# Substitutions in a minibinder against a flavobacterial glyoxalase

The surface that this binder covers on a glyoxalase from Flavobacteriia is built mostly from helices, with a contribution from loops. It mixes charged and polar side chains with several isoleucines.

Target sequence: MENVRFRESEKTTIIPTFKKHYIMENRDEYLVALRPDIPSAKVNDTMSADEQFQNRTLRPVAKLQHDLLVEVFRNYIKKHKNVFYGLTAVKRIDYIENAVNRDQKFRNSLKGIIMGMFTITEYLFYISNSSALNKRMMNIVRERLISSIQVFERPTIDL

Starting minibinder, 64 residues: MSDVSFLLTEEQHDEFLDIYFELGQGKDISKVLYKAAIKLAADESGSSSLRDLVKDALNEADDD

Folding the sequences together gives this model.
């Protein structure tokens, strides 16, 4: 930008103002812009609509939400008396499976974390085919928790 | 088993999901991930691709 601002300030002043106003008025564009790239998750016309939604929306949103999902599960462990931390790795996998599949309150909160990051168009598509897309979504969420199993360590007591 | 690391790199994570959704739809994703992680830990030479290890895990996770 060297030519720093003084000689180009008139152009720069107009552009920043326009960009700021435009960004704040469009929730859906902002949500899409937050999503990480997954270069290998291709989207093409040979895929089913569910596969396209999975790779365009579900996988990027789940990746975006990863750190939050980890913290949400840490809170789940705490609410269930920290039993998780005494389990072997195999038992921890079973624990996560049961929590995600059979605890309806927890499952619904995970769904909300993912769905809350959808554009309006994506949400409308989701509810039109929610049974199949729920299965894909929950597989992705479960996989993220299980593949992160070693980051769940007994918390150090805060002083 | 309890010694097996499930902490994948983000690239391995993305690649696992690519392979699972390409080849393993309908199979238990947790079982496939577990078997693939064992195979990855056992591949001391690093000569097998993650794709080959996941394909082997999918075959072993068959419902038959």
């Amino acid at each position: 930008m060297e030519n720093v601002r003084f000689r180009e300030s008139e152009k720069t002043t107009i552009i920043p103002t326009f960009k700021k106003h435009y960004i704040m008025e469009n929730r859906d564009e902002y949500l899409v812009a937050l999503r990480p790239d997954i270069p290998s998750a291709k989207v093409n016309d040979t895929m089913s609509a569910d596969e396209q939604f999975q790779n365009r929306t579900l996988r990027p949103v789940a990746k975006l939400q990863h750190d939050l999902l980890v913290e949400v599960f840490r809170n789940y462990i705490k609410k269930h008396k920290n039993v998780f931390y005494g389990l072997t790795a195999v038992k921890r996998i079973d624990y996560i499976e049961n929590a995600v599949n059979r605890d309806q309150k927890f499952r619904n909160s995970l769904k909300g974390i993912i769905m809350g990051m959808f554009t309006i168009t994506e949400y409308l598509f989701y509810i039109s085919n929610s049974s199949a897309l729920n299965k894909r979504m929950m597989n992705i969420v479960r996989e993220r928790l299980i593949s992160s199993i070693q980051v769940f360590e007994r918390p150090t007591i805060d002083l | 088993m309890s010694d097996v690391s499930f902490l994948l790199t983000e690239e391995q994570h993305d690649e696992f999901l690519d392979i699972y959704f390409e080849l393993g739809q309908g199979k238990d994703i947790s079982k496939v991930l577990y078997k693939a992680a064992i195979k990855l830990a056992a591949d001391e030479s690093g000569s097998s691709s993650l794709r080959d290890l996941v394909k082997d895990a999918l075959n072993e996770a068959d419902d038959d």

Nothing here is measured by experiment; structures and binding effects alike are computational predictions.

At the start, the binder's first helix reaches target Ser40, Arg59, Lys63 and the stretch from Ile140 to Ser147. Its second helix shares that stretch and also meets target Ile93 and Glu97. Each step applies substitutions to the best design so far, called the reference.

## Step 1: Phe6Leu/Leu8Ile/Asp18Glu/Phe21Tyr

Engineered into the starting design, Phe6Leu/Leu8Ile/Asp18Glu/Phe21Tyr loosens predicted binding. In the reference, binder Phe6 rests on target Ile93 and Ile149, binder Leu8 on target Ser147, and binder Phe21 on target Gln54 and Ile140. Binder Asp18 hydrogen-bonds to target Ser40 and forms a salt bridge with target Arg59.

Even conservative substitutions alter reach and shape, which may disturb these contacts. The variant cannot be placed reliably on the target, so its own contacts are unknown, and it is set aside.

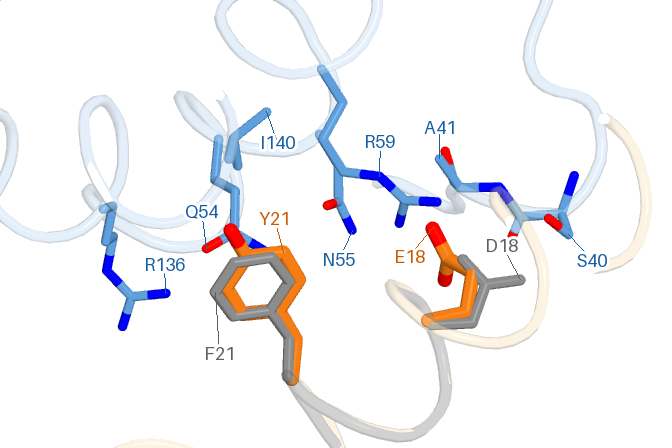
Phe21Tyr and Asp18Glu are overlaid on the earlier pose, with old side chains gray, new ones orange, and target residues, including Ser40, Gln54, Arg59 and Ile140, blue. Here and below, any dashes link polar atoms that lie close in one sampled model; the description keeps to bonds found in a majority of the models.

## Step 2: His13Phe/Tyr34Gln

Against the target, His13Phe/Tyr34Gln is predicted to perform better than the reference. Binder His13, in the first helix, hydrogen-bonds to target Glu143 and Ser147 and leans on target Arg144. Phenylalanine gives up the hydrogen bonds and lies against all three. Charged side chains have nonpolar stems, which may suit a hydrocarbon ring.

In the second helix, binder Gln34 touches target Ile93 as the tyrosine does, while binder Phe16 and Leu17 lose contact with target Glu143. Neither substitution can be credited alone, and both enter the reference.

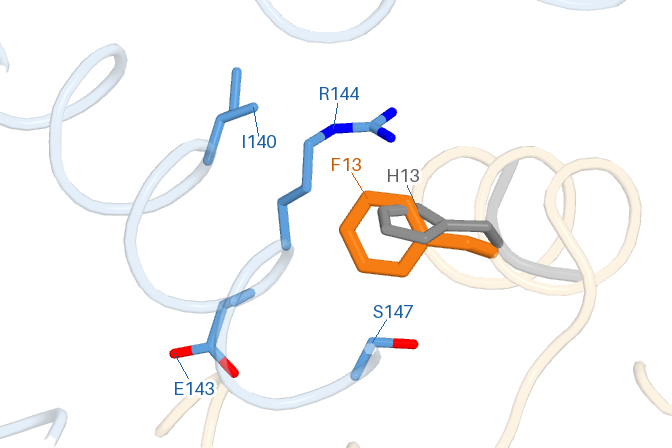
His13Phe is shown among target Ile140, Glu143, Arg144 and Ser147.

## Step 3: Leu7Phe/Phe13Tyr

The binder carrying Leu7Phe/Phe13Tyr falls far short of the reference in predicted binding. Binder Leu7, a loop residue touching target Gln150, becomes bulkier, and the ring at binder position 13 gains a hydroxyl. Crowding at either site could be responsible, but no dependable model of the complex emerges. The reference stands.

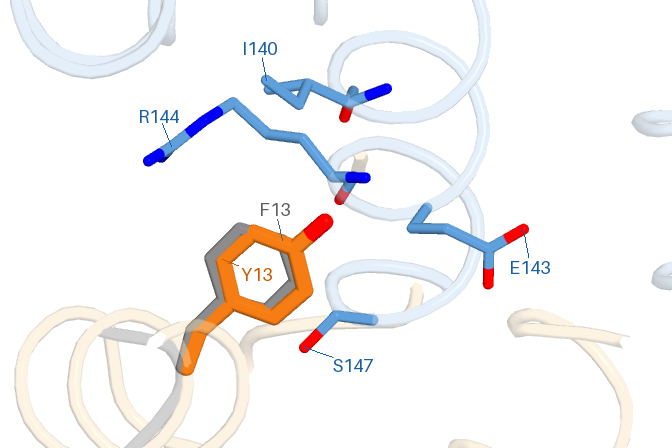
Phe13Tyr is overlaid on the earlier pose beside target Glu143, Arg144 and Ser147.

## Step 4: Phe13Glu/Ser30Asn

The computed effect of Phe13Glu/Ser30Asn is a large loss of binding relative to the reference. Glutamate replaces the binder's ring with a negative charge that target Glu143 could repel. Binder Ser30, in the second helix, hydrogen-bonds to target Glu97 and Glu143, a geometry that the longer asparagine may not reproduce. The variant's placement is uncertain, and neither substitution is kept.

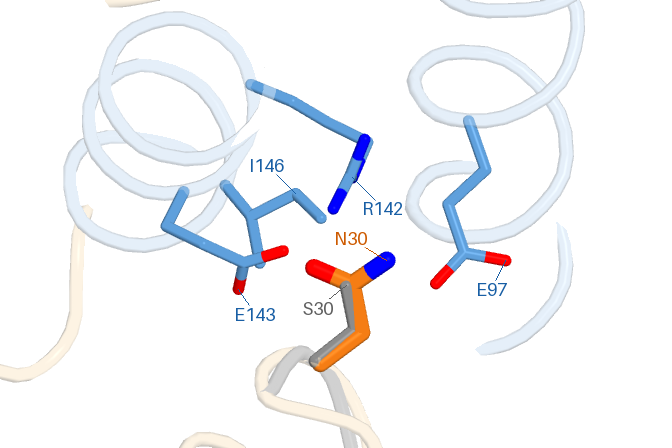
Ser30Asn is overlaid on the earlier pose near target Glu97, Arg142 and Glu143.

## Step 5: Phe6Tyr/Glu10Met

Introduced into the reference, Phe6Tyr/Glu10Met tightens predicted binding. The ring at binder loop position 6 exchanges target Ile93 and Ile149 for Ser147. In the first helix, binder position 10 trades a salt bridge with target Arg144 for packing against target His66. An exposed salt bridge competes with water, so a flexible nonpolar contact may be worth more.

Elsewhere, binder Phe16 regains target Glu143, and binder Tyr20 and Gln25 engage target Asn139, although some contacts lapse, including the hydrogen bond from binder Ser5 to target Gln150. The gain may therefore be distributed. Both substitutions are carried forward.

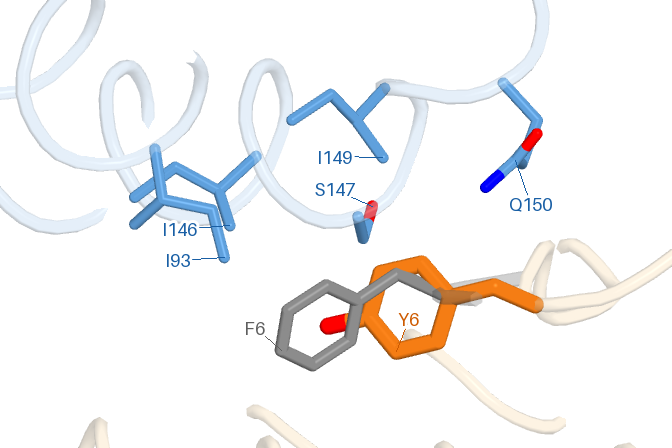
Phe6Tyr is shown with target Ile93, Ser147, Ile149 and Gln150.

## Step 6: Asp14Ser/Leu17Ile/Asp18Gly/Gln34Arg

The Asp14Ser/Leu17Ile/Asp18Gly/Gln34Arg variant is predicted to bind far worse than the reference. Binder Asp14 forms a salt bridge with target Lys63, touches target Ile38 and makes a backbone hydrogen bond with target Arg59. That arginine also meets binder Leu17 and Asp18, while binder Gln34 now rests on target Ile146. Removing both carboxylates is a plausible cause, though the variant has no trustworthy pose to confirm it. The set is discarded.

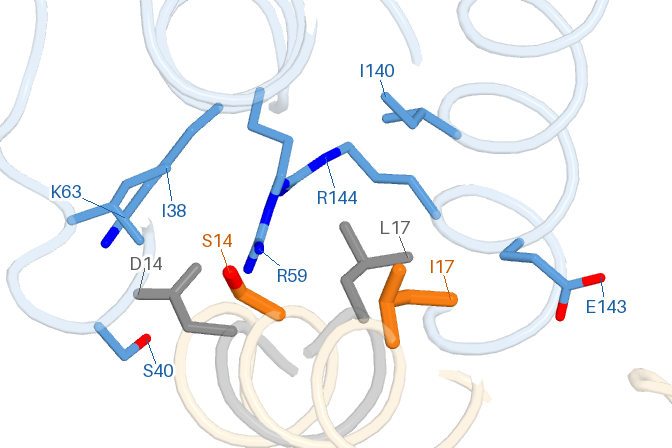
Asp14Ser and Leu17Ile are overlaid on the earlier pose by target Ile38, Arg59 and Lys63.

## Step 7: Tyr6Asp/Tyr20Trp/Phe21Leu/Gln25Leu

With Tyr6Asp/Tyr20Trp/Phe21Leu/Gln25Leu, the binder greatly underperforms the reference in modelled binding. Binder Tyr20 lies against target Asn139 and Glu143 and hydrogen-bonds to target Arg142, and binder Gln25 hydrogen-bonds to target Asn139. The substitutions remove that hydroxyl and amide, along with the rings at binder positions 6 and 21. Any of these losses could matter, and the complex is unresolved. None is retained.

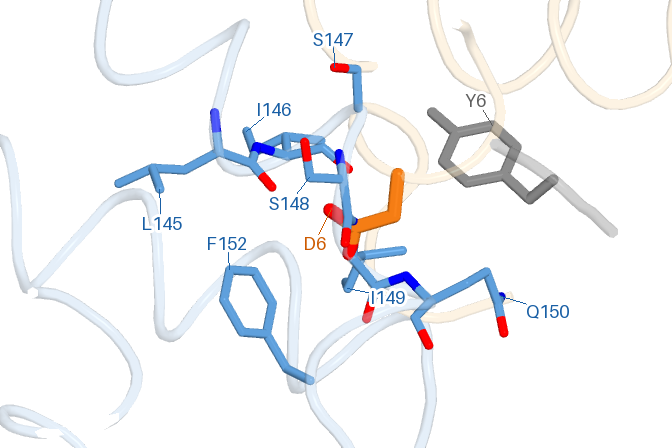
Tyr6Asp is overlaid on the earlier pose near target Ser147, Ile149 and Gln150.

## Step 8: Leu7Ser/Met10Arg

Predicted target engagement with Leu7Ser/Met10Arg is sharply reduced. In the reference, binder Leu7 touches target Ser148 and binder Met10 touches target His66. Arginine would bring positive charge near target Lys63 and Arg144, so repulsion is a reasonable guess, but there is no reliable pose and the serine may contribute. The reference is unchanged.

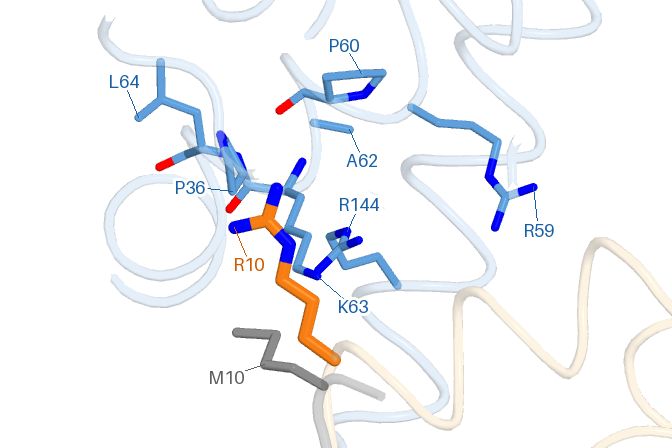
Met10Arg is overlaid on the earlier pose among target Arg59, Lys63 and Arg144.

## Step 9: Met1Tyr/Val4Leu/Asp14Glu/Gln25Asp

Built into the reference, Met1Tyr/Val4Leu/Asp14Glu/Gln25Asp greatly weakens predicted binding. Binder Met1 has no lasting contact and binder Val4 only grazes target Gln150, so suspicion falls on the other two sites. Glutamate at binder position 14 may overshoot target Lys63, and aspartate at position 25 lacks the amide that could donate a hydrogen bond to target Asn139. The variant finds no convincing placement and is dropped.

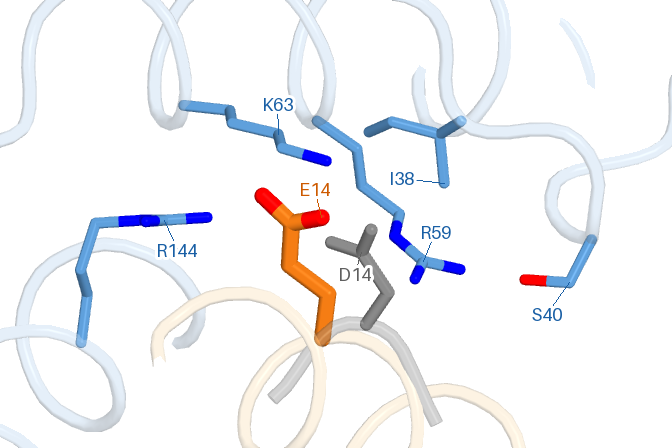
Asp14Glu is overlaid on the earlier pose beside target Ile38, Arg59 and Lys63.

## Step 10: Ser2Asp/Ile29Met

Against the target, Ser2Asp/Ile29Met is computed to perform far worse than the reference. Neither binder Ser2, near the amino terminus, nor binder Ile29, in the second helix, touches the target consistently, and the variant cannot be positioned with confidence. The contacts do not explain this result. The pair is not adopted.

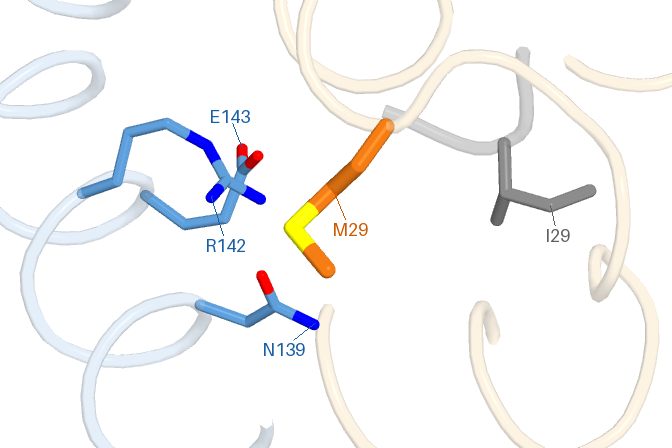
Ile29Met is overlaid on the earlier pose near target Asn139, Arg142 and Glu143.

## Step 11: Phe13His/Asp18Trp

The binder bearing Phe13His/Asp18Trp trails the reference by a wide margin in predicted binding. Histidine restores the polar starting residue at binder position 13. Tryptophan replaces the small carboxylate that engages target Ser40 and Arg59 with a large neutral ring, which cannot form the salt bridge and may not fit. No clear pose results, and the reference remains.

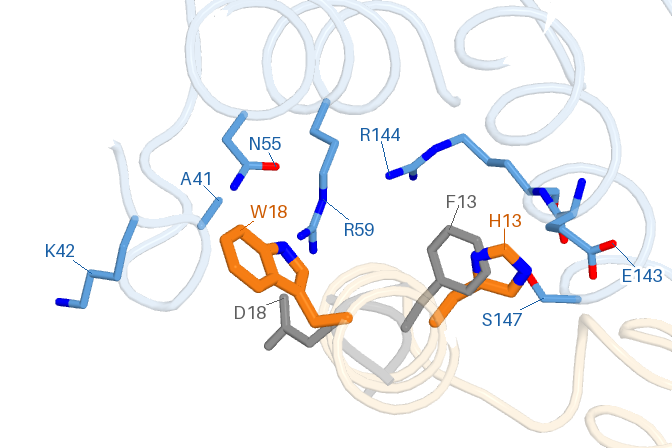
Asp18Trp and Phe13His are overlaid on the earlier pose with target Arg59, Glu143, Arg144 and Ser147.

## Step 12: Met10Thr/Tyr20Asn

The expected effect of Met10Thr/Tyr20Asn is much weaker binding than the reference. Both substitutions shorten side chains on the binder's first helix. Threonine may fail to reach target His66, and asparagine may fail to span target Asn139, Arg142 and Glu143, although the new contacts cannot be determined. Neither is kept.

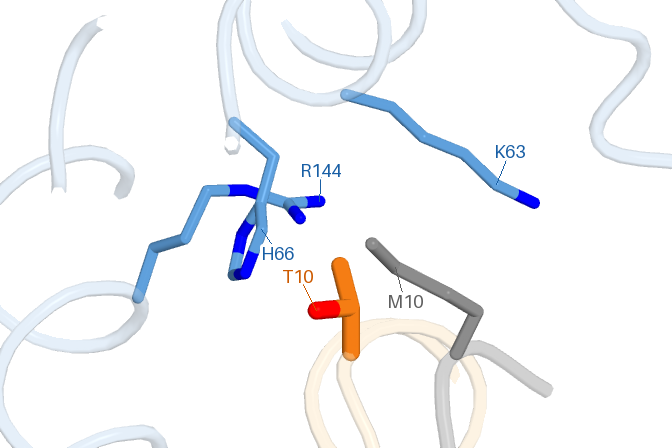
Met10Thr is overlaid on the earlier pose by target Lys63, His66 and Arg144.

## Step 13: Phe16Tyr/Tyr20Leu/Phe21Asn/Gln34Thr

Placed in the reference, Phe16Tyr/Tyr20Leu/Phe21Asn/Gln34Thr loosens predicted binding. The binder shifts, and its Tyr16 hydrogen-bonds to target Glu143, which its Leu20 only brushes. Binder Asn21 hydrogen-bonds to target Glu51 and Gln54, binder Thr34 meets target Ile93 instead of Ile146, and binder Lys31 gains a salt bridge with target Asp94.

In exchange, the ring contact with target Ile140 disappears, as do hydrogen bonds from binder positions 20, 25 and 30 and a salt bridge between binder Lys27 and target Glu97. The new polar contacts apparently do not repay these losses, and the reference holds.

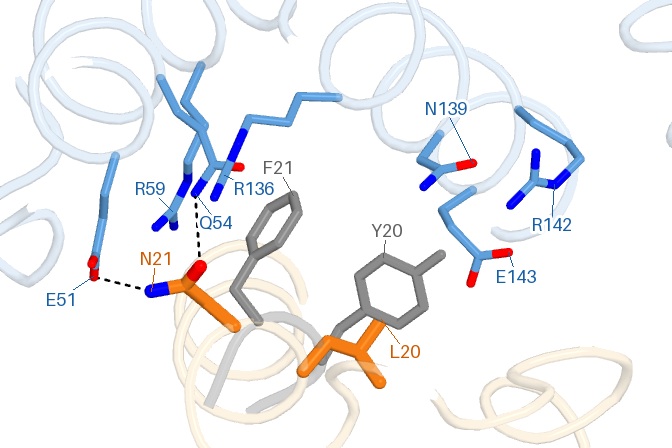
Phe21Asn and Tyr20Leu are shown with target Glu51, Gln54, Arg142 and Glu143.

## Step 14: Leu7Gly/Ile29Met/Lys55Ile/Leu58Met

The Leu7Gly/Ile29Met/Lys55Ile/Leu58Met variant is predicted to bind better than the reference. Binder position 7 gives up packing against target Ser148 for a backbone hydrogen bond with target Gln150, and the backbone of binder Leu8 bonds to that of target Ser147. Glycine's flexibility may let the loop settle closer.

Binder Met29 reaches target Glu143, binder Met10 adds target Lys63, and binder Asp18 again packs against target Ser40. Binder Phe16 releases target Glu143, and binder Tyr20 and Gln25 release target Asn139. Positions 55 and 58, in the binder's third helix, make no steady contact before or after.

All four substitutions are carried forward. Ile29Met also occurs in step 10, which shows why one member of a set cannot be judged by the set's outcome.

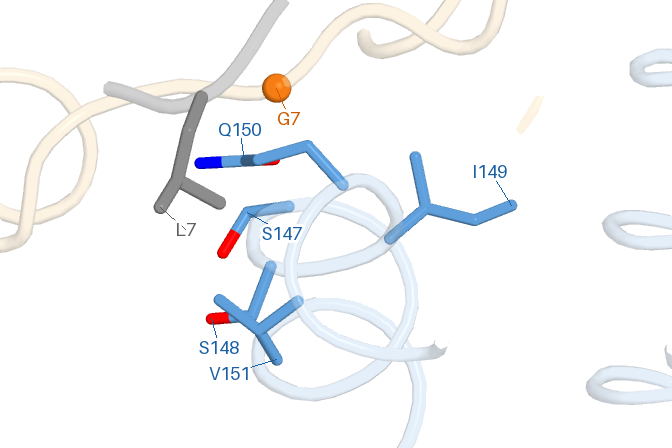
Leu7Gly is shown alongside target Ser147, Ser148 and Gln150.

## Step 15: Phe13Val/Ser30Glu

Carrying Phe13Val/Ser30Glu, the binder falls far below the reference in computed binding. Valine offers less surface than the ring it replaces. Binder Ser30 now hydrogen-bonds to target Glu97, Arg142 and Glu143, so glutamate would put a larger, negative side chain beside two acids. Both changes plausibly hurt, but the complex is poorly defined. They are discarded.

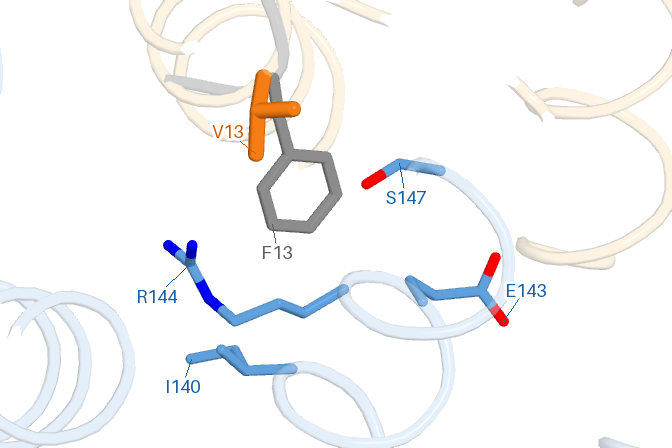
Phe13Val is overlaid on the earlier pose among target Ile140, Glu143, Arg144 and Ser147.

## Step 16: Leu8Glu/Phe13His/Asp14Glu/Leu33Val

Modelled target engagement with Leu8Glu/Phe13His/Asp14Glu/Leu33Val is greatly reduced relative to the reference. Binder Leu33 spans target Glu143, Ile146 and Ser147, perhaps too far for valine. The set also adds charge at binder position 8, beside target Ser147, and repeats two substitutions from earlier unfavorable sets. Without a secure pose, their contributions remain unclear, and none is adopted.

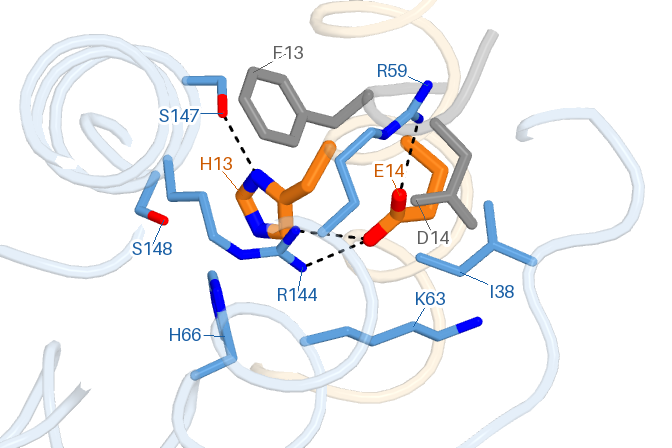
Asp14Glu and Phe13His are shown with target Arg59, Lys63, Arg144 and Ser147.

## Step 17: Gly7Asn/Leu17Phe/Asp18Phe/Gln34Arg

Engineered into the reference, Gly7Asn/Leu17Phe/Asp18Phe/Gln34Arg severely weakens predicted binding. Two rings replace the binder's leucine and aspartate at target Arg59, removing the salt bridge and possibly crowding the site. Asparagine may restrict the binder's loop at target Gln150, and arginine would bring charge toward target Ile93. No reliable complex is available to test these readings, and the reference stays.

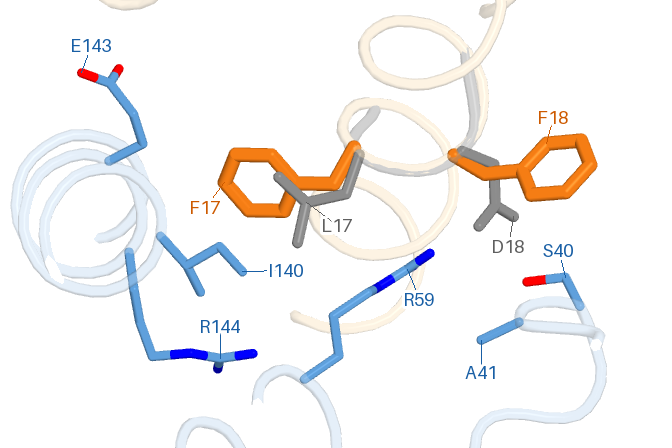
Leu17Phe and Asp18Phe are overlaid on the earlier pose near target Ser40, Arg59 and Ile140.

## The resulting design

The best design is that of step 14, which is predicted to bind far better than the start. It carries Phe6Tyr/Leu7Gly/Glu10Met/His13Phe/Ile29Met/Tyr34Gln/Lys55Ile/Leu58Met, and its interface is modelled with confidence.

Final sequence: MSDVSYGLTMEQFDEFLDIYFELGQGKDMSKVLQKAAIKLAADESGSSSLRDLVIDAMNEADDD

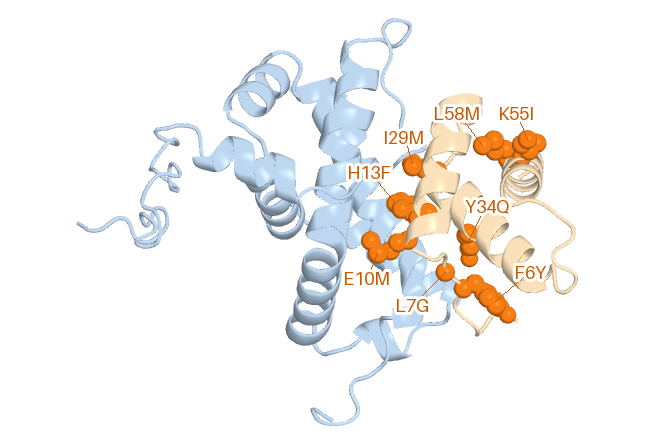
The whole final complex has the target in pale blue, the binder in pale orange, and side chains that differ from the start as orange spheres.

## What this target wants from a binder

Because every step combines substitutions, preferences at single positions are inferences. On the binder's first helix, the predictions favor short acids at positions 14 and 18, paired with target Lys63 and Arg59. Around them they favor nonpolar side chains: methionine at 10 against target Lys63 and His66, phenylalanine at 13 against target Glu143, Arg144 and Ser147, leucine at 17 against target Arg59, and phenylalanine at 21 against target Gln54 and Ile140.

On the binder's second helix, they favor a small hydrogen-bonding serine at 30, with Met29 and Leu33 against target Glu143 and a neutral Gln34 against target Ile93. In its amino-terminal loop, they favor glycine at 7, accompanied by backbone hydrogen bonds to target Ser147 and Gln150.

The predictions argue against lengthening or removing the two aspartates, making binder positions 13 or 21 smaller or more polar, and placing positive charge at 10 or negative charge at 30. New hydrogen bonds alone are no assurance of better predicted binding when they cost established packing.